Binding a DUF6630 domain from Hymenobacter with a helical minibinder

The target is a DUF6630 domain-containing protein from Hymenobacter, and the sequence used here may be a single domain of it. Its site spans helices, strands and loops, with nonpolar and aromatic side chains set among many acidic ones. None of the binders described here has been made or tested; their structures and the effects on binding are all predictions.

Target sequence: MNSTSLNQFIQLFTLDDAAATQRVSERLALVLRNPEMYAERFAEELEERGIVAPLPPQELRDIALIDALLSEDLAWESDWNDTAPTIAEGLNEILAQQKRAARLKPTTLAGRREPGPEQLDTVHDALEKLGLALVLFTLDSDSYPLGIVAEEQVEQVRALAGELGFEVVVY

Starting binder, 83 residues: DDDEDDEGLPPWKRERRERRRRYRRLREEFEELTYEEGEAELERLREEYGDDPAYMRMIRRSLLAILEKNEERERERRRRRRR

In silico complex, binder last:
């Protein structure tokens, strides 16, 4: 476990927000070093997800990443059933938190009705036009936890996630 | 050919395009499956996508929705025929 790599990975989502980077990194350092203490300290959040029994450490780390980013408004948890306009509205909140001026235009993304991968494809293609990329985090639920990174950092996201043991999909 | 256009892409974009094409074919195949046939195919797909559990979970949910829609159509067809 490399604290420098963890900070670098988190900065891909928090950008220049050093305070958010510190808060998220400290939360994740806890789950990486002492998962039992993490589960106790964040038991209420885990219970809201229906998690009342111990999880394998890998699964807990993936959930901790999602929850840490959600706590900073740097992730958005889509229902599996959401359409691209609804997803775009949620992602615009992340863009605002990242202090980016660019915005998705939800009304221009209507047209596909089937839930699932093609809705995410539509949203990612719109993000790509803004120089951004969609990230899907791992969660065993009927939701899609989503984040946004710069397109030029996609390979760095994959490399650092692999090094740190986080399971993510980069669109 | 569309595959020739892939040579100009970074590897991760090529993988993305291949993944989208694969899912489109799975969606079309699942539209023709019974629920039991679809469940068997989903089990096989878990092995195919064993190294990408987040993606597998996402497509599984969407493919199950297709199977549920298929079964509902079959029930409606049977109700309308009345015996």

The starting binder meets the target mainly through its first and third helices. On the first, Trp12 lies against the target's Val154 and its neighbors, while Lys13, Arg16, Arg20 and Arg27 pair with target carboxylates. On the third, Met58 sits among the target's Pro117, Leu120, Leu136, Tyr144 and Tyr171. Each trial makes one substitution in the parent sequence, meaning the best binder so far, and is judged against it.

Trial 1 puts phenylalanine in place of Tyr23, on the binder's first helix, and is predicted to weaken binding. Both rings rest against the target's Pro117 and Glu118, and the only contact lost is a distant one, between the binder's Trp12 and the target's Glu155. The hydroxyl may suit this partly polar surface, but the contacts give no clear explanation. Tyrosine stays.

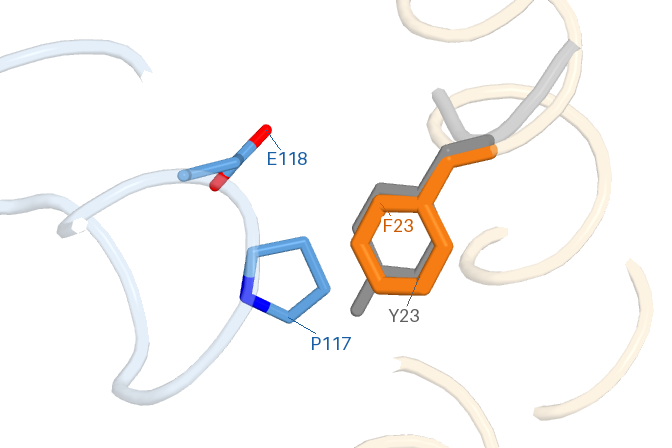
Phenylalanine (orange, the new side chain) in place of Tyr23 (gray, the old one), with the target's Pro117 and Glu118 in blue. Only one of the repeated predictions is pictured each time, with dashes for its possible hydrogen bonds; the text goes by what most predictions agree on, which may be fewer bonds.

In trial 2, leucine in place of Met56 on the third helix leaves predicted binding about the same. Neither side chain keeps a lasting hold on the target, so exchanging one nonpolar group for another probably matters little here. A salt bridge appears elsewhere, between the binder's Glu15 and the target's Arg158, without evident benefit, and the parent sequence is unchanged.

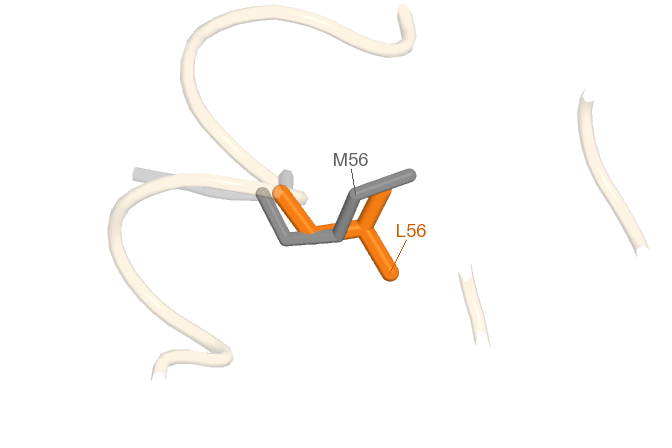
Leucine in place of Met56, with no target residue near enough to be drawn.

Glycine in place of Ser62, also on the third helix, comes out behind in the prediction for trial 3. Serine only grazes the target's Pro115, Gly116, Pro117 and Tyr144, and glycine remains near just Pro117 and Tyr144. The binder's Arg57 also loses its contact and backbone hydrogen bond with the target's Leu139. Glycine fills less space and makes a helix more flexible, either of which could loosen this part of the interface. Serine is retained.

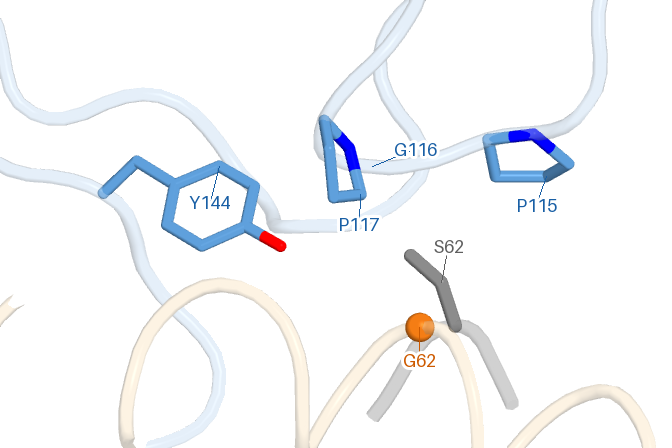
Glycine in place of Ser62, beside the target's Pro115, Gly116, Pro117 and Tyr144.

Trial 4 tries serine in place of the binder's Tyr23, which is predicted to diminish binding sharply. Tyrosine covers the target's Pro117 and Glu118, but the serine variant cannot be placed reliably on the target, so its contacts are unknown. Aromatic rings stack well against proline, and a small side chain presumably gives up that support. Read with trial 1, this suggests that a hydroxyl alone is not enough and that the whole tyrosine, which stays, serves best.

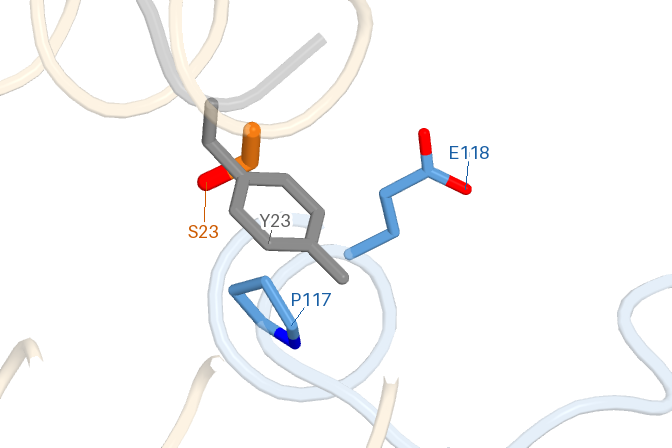
Serine in place of Tyr23, with the target's Pro117 and Glu118.

With glutamate in place of Lys69 on the third helix, trial 5 shows no appreciable change in predicted binding. The lysine's salt bridge to the target's Glu114 disappears, and glutamate finds no regular partner. The binder's Arg27 now touches Glu114, while its Ala54 loses touch with the target's Thr138. An ion pair exposed to water often contributes little, which may be why this one survives neither the charge reversal nor seems to be missed. The substitution is not carried forward.

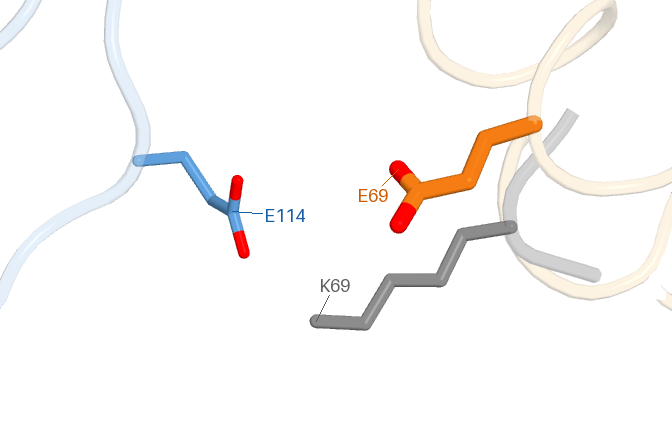
Glutamate in place of Lys69, near the target's Glu114.

Trial 6 places arginine in place of Asp52, in the loop before the third helix, and is predicted to strengthen binding. Aspartate only brushes the target's Val169, and arginine comes just within reach of its Glu167. Elsewhere the binder's Glu15 pairs with the target's Arg158, and its Arg19 hydrogen bonds to the backbone of the target's Val170, though its Arg57 slips off the target's Leu139. With so little direct contact, a plausible explanation is that a positive charge suits this acidic surface better than a negative one. Arg52 enters the parent sequence.

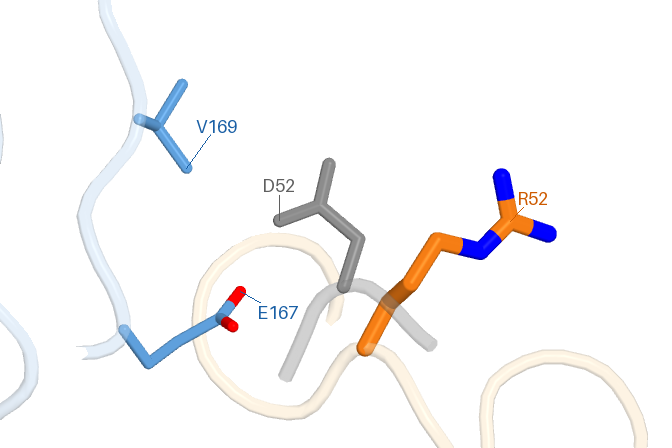
Arginine in place of Asp52, with the target's Glu167 and Val169.

Aspartate in place of the neighboring Pro53 comes out ahead in the prediction for trial 7. Proline has no persistent contact with the target in this parent sequence, and aspartate merely skims the target's Val169, so the contacts do not account for the gain. Aspartate often caps the start of a helix by accepting hydrogen bonds from its backbone, and it might do so for the binder's third helix. Asp53 is carried forward along with Arg52.

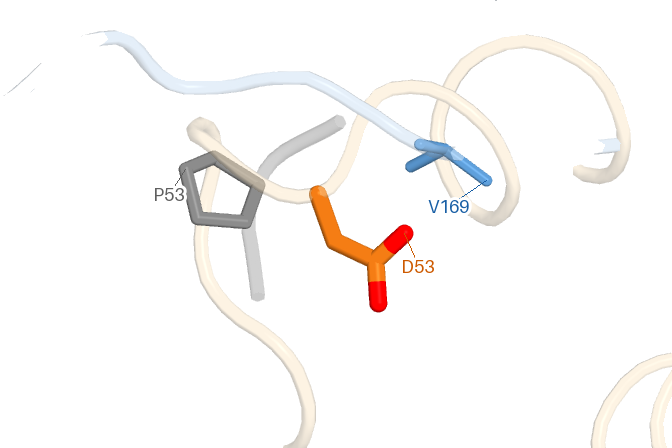
Aspartate in place of Pro53, near the target's Val169.

In trial 8, methionine in place of Arg19 on the first helix is predicted to diminish binding. Arginine donates a hydrogen bond to the backbone of the target's Val170, which methionine's side chain cannot do, and methionine settles on no other partner. The binder's Trp12, Met58 and Lys69 also lose contacts with the target's Val170, Tyr171 and Glu114, respectively. A long hydrogen bond donor seems to help hold the helix against this target strand, and arginine remains.

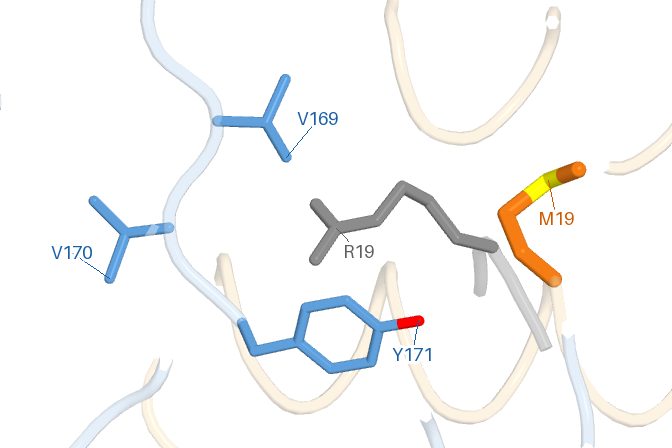
Methionine in place of Arg19, with the target's Val169, Val170 and Tyr171.

Glutamine in place of Glu15, one turn earlier on that helix, comes out level with the parent sequence in the prediction for trial 9. The salt bridge to the target's Arg158 dwindles to a glancing contact. The binder's Trp12 also loses touch with the target's Arg158 and Val170, and its Met58 with the target's Tyr171. As in trial 2, the Glu15 ion pair appears to count for little. With nothing gained, glutamate stays.

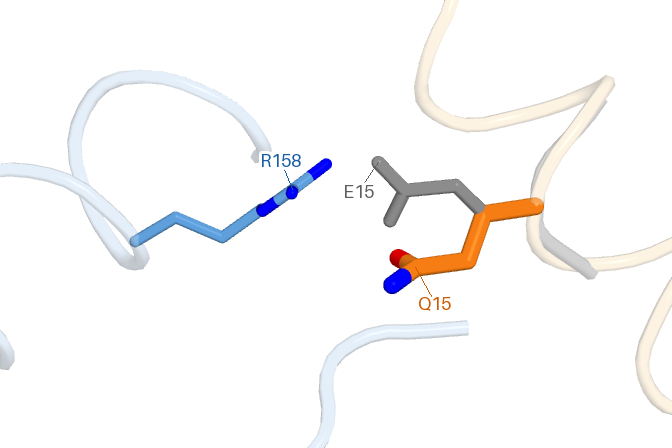
Glutamine in place of Glu15, beside the target's Arg158.

Trial 10 puts isoleucine in place of Leu63 on the third helix, with little effect on predicted binding. Neither isomer engages the target consistently. The binder's Tyr23 gains a hydrogen bond to the target's Glu114 and its Ser62 settles against the target's Pro115, while its Trp12 and Tyr55 give up contacts. These shifts seem to balance, and leucine is kept.

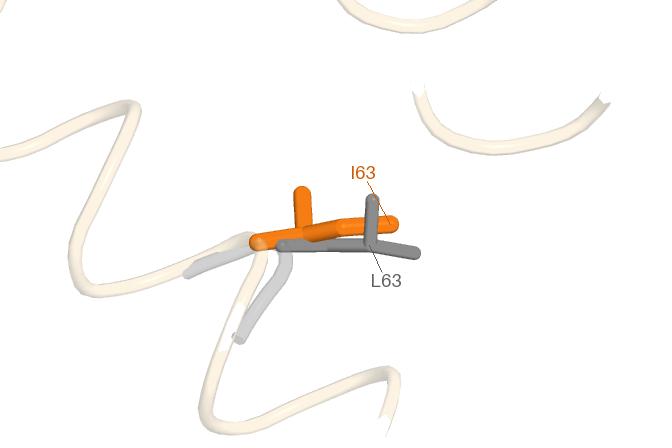
Isoleucine in place of Leu63, with no target residue close enough to appear.

Trial 11, with arginine in place of Ala54 at the start of the third helix, is predicted to weaken binding greatly. Alanine fits against the target's Leu136 and Thr138. Arginine keeps both contacts, adds the target's Tyr144 and hydrogen bonds to the backbone of its Ser143, while the binder's Met58 loses the target's Gly116. The added contacts evidently do not pay for themselves, perhaps because a long, charged side chain crowds a snug, partly nonpolar space and must shed water to enter it. Alanine remains.

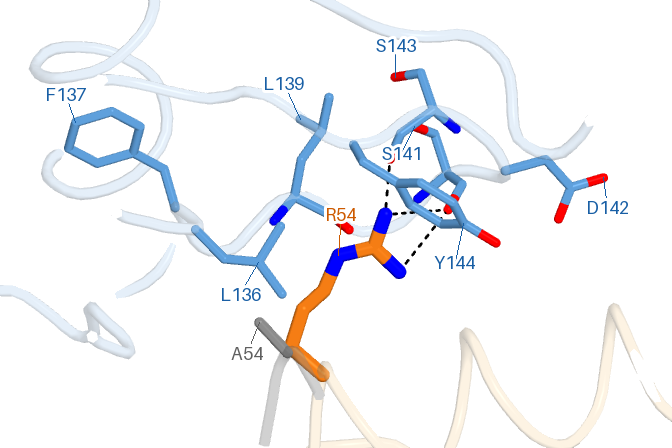
Arginine in place of Ala54, among the target's Leu136, Phe137, Leu139, Ser141, Asp142, Ser143 and Tyr144.

Proline in place of the binder's Ser62 is predicted to boost binding in trial 12. In this parent sequence, serine touches the target's Pro117 and hydrogen bonds to the backbone of its Pro115. Proline gives up that bond but lies against both Pro117 and the target's Trp80. The binder's Arg52 gains hydrogen bonds to the target's Thr138 and Gly165. Against this, the binder's Asp53 comes near the like charge of the target's Glu167, its Arg57 loses a salt bridge to the target's Asp140, and its Tyr23 and Met58 each lose a contact.

Proline usually disturbs a helix, but here its compact nonpolar ring may fit the target's rings well enough to compensate. That reading also suits the poorer prediction for glycine, which has no side chain to offer them. Pro62 joins the parent sequence.

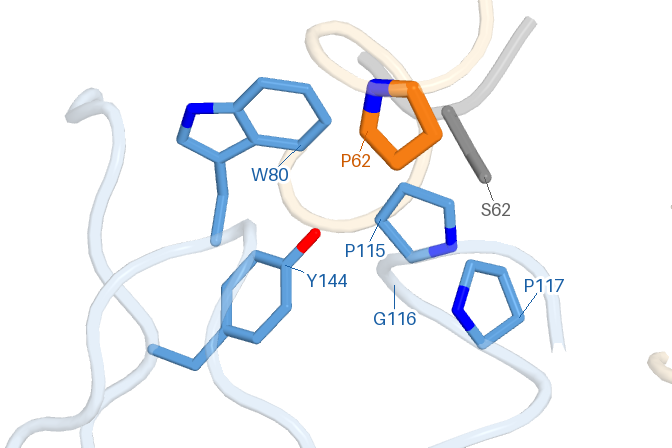
Proline in place of Ser62, with the target's Trp80, Pro115, Gly116, Pro117 and Tyr144.

In trial 13, tyrosine in place of the binder's Arg52 comes out behind in the prediction. Arginine by now lies along the target's Gln58, forms a salt bridge with its Asp62 and hydrogen bonds to the backbone of its Gly165, while the residue's own backbone bonds to the target's Thr138. Tyrosine touches the target's Gln58, Glu59, Asp62, Thr138 and Glu167, but its only hydrogen bond is to Asp62. The binder's Ala54 loses the target's Leu136 and Thr138, and its Arg57 trades a bond to Thr138 for a salt bridge to the target's Asp140. Broad contact apparently cannot replace arginine's charge and hydrogen bonds, so arginine stays.

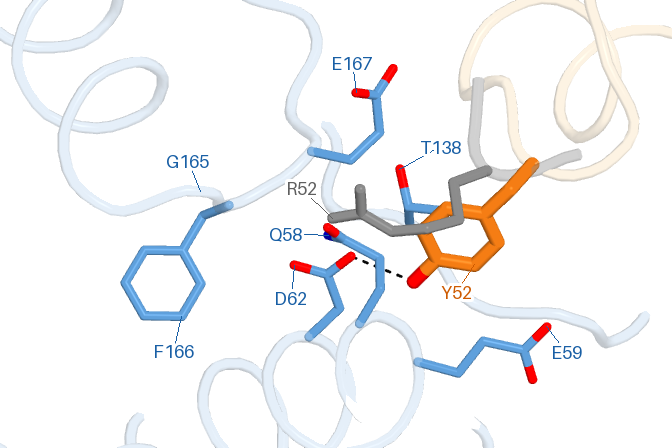
Tyrosine in place of Arg52, among the target's Gln58, Glu59, Asp62, Thr138, Gly165, Phe166 and Glu167.

Glutamate in place of Ala65 on the third helix neither strengthens nor weakens predicted binding appreciably in trial 14. Both residues lean on the target's Trp80. The carbons nearest the backbone may supply that contact, leaving the carboxylate free to face water. Alanine is retained.

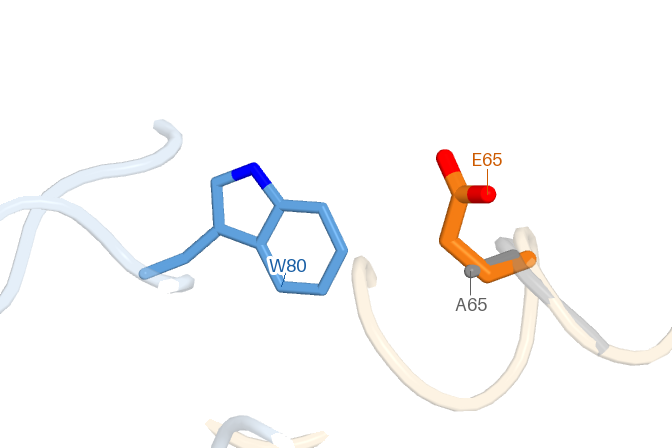
Glutamate in place of Ala65, beside the target's Trp80.

Trial 15 puts serine in place of the binder's Arg52 and is predicted to weaken binding. Serine makes only fleeting contact with the target's Thr138 and Glu167, and arginine's salt bridge and hydrogen bonds are gone. The binder's Ala54 and Arg57 lose hydrogen bonds to the target's Glu167 and Thr138, and its Ile59 leaves the target's Pro117. Since aspartate, tyrosine and serine all trail arginine here, reach combined with positive charge is the likely requirement. Arg52 is kept.

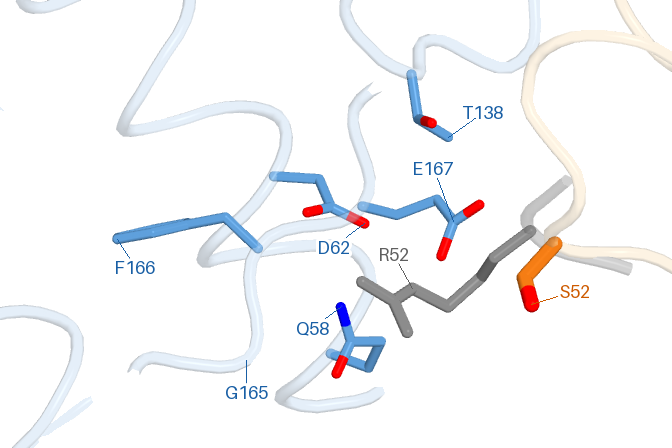
Serine in place of Arg52, with the target's Gln58, Asp62, Thr138, Gly165, Phe166 and Glu167.

With lysine in place of Arg20 on the first helix, predicted binding is essentially unchanged in trial 16. Arginine forms salt bridges with the target's Asp121 and Asp125, whereas lysine hardly reaches Asp121. The binder's Arg16 switches its salt bridge from the target's Glu128 to Asp121, which may make up for some of the loss, as may the preserved positive charge. The parent sequence keeps arginine.

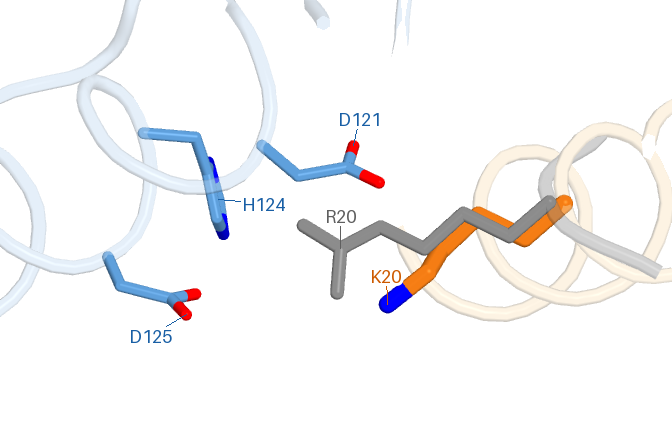
Lysine in place of Arg20, near the target's Asp121, His124 and Asp125.

The best binder overall is the one from trial 12, carrying arginine in place of Asp52, aspartate in place of Pro53 and proline in place of Ser62. It comes out far ahead of the starting binder in the prediction, and its interface is modelled with confidence.

Final binder: DDDEDDEGLPPWKRERRERRRRYRRLREEFEELTYEEGEAELERLREEYGDRDAYMRMIRRPLLAILEKNEERERERRRRRRR

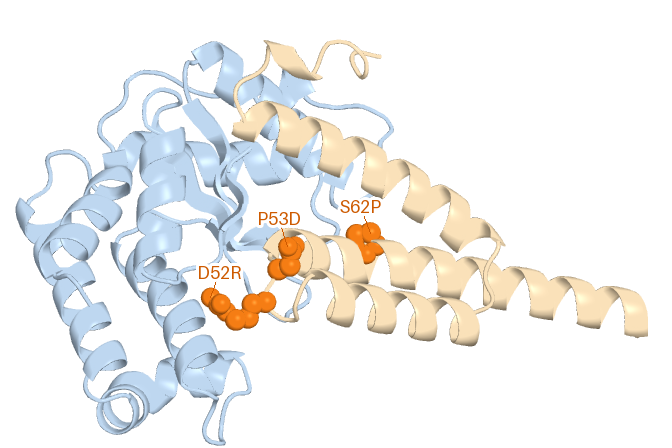
The whole final complex, with the target in pale blue, the binder in pale orange and the side chains that differ from the start as orange spheres.

For this target, the predictions favor closely fitted nonpolar contacts bordered by positive side chains. The binder does best with tyrosine at position 23 over the target's Pro117, a small alanine at 54 against the target's Leu136 and Thr138, and proline at 62 against the target's Trp80 and Pro117. Arginine is favored at 52, where it reaches the target's Asp62 and Gly165, and at 19, where it bonds to the backbone of the target's Val170. Aspartate is preferred to proline at 53, for reasons the contacts leave open. The binder's Trp12, Arg16 and Met58 also make extensive contacts, though no trial varies them.

The predictions disfavor trimming the binder's Tyr23, above all to serine, and placing a bulky, charged arginine at 54. They also count against glycine at 62, methionine at 19, and acidic or neutral residues of the kinds tried at 52. Positions 15, 20, 56, 63, 65 and 69 tolerate the substitutions tried, even where a salt bridge is lost. Throughout, predicted binding appears to depend more on how well a side chain suits its place than on how many target residues it touches.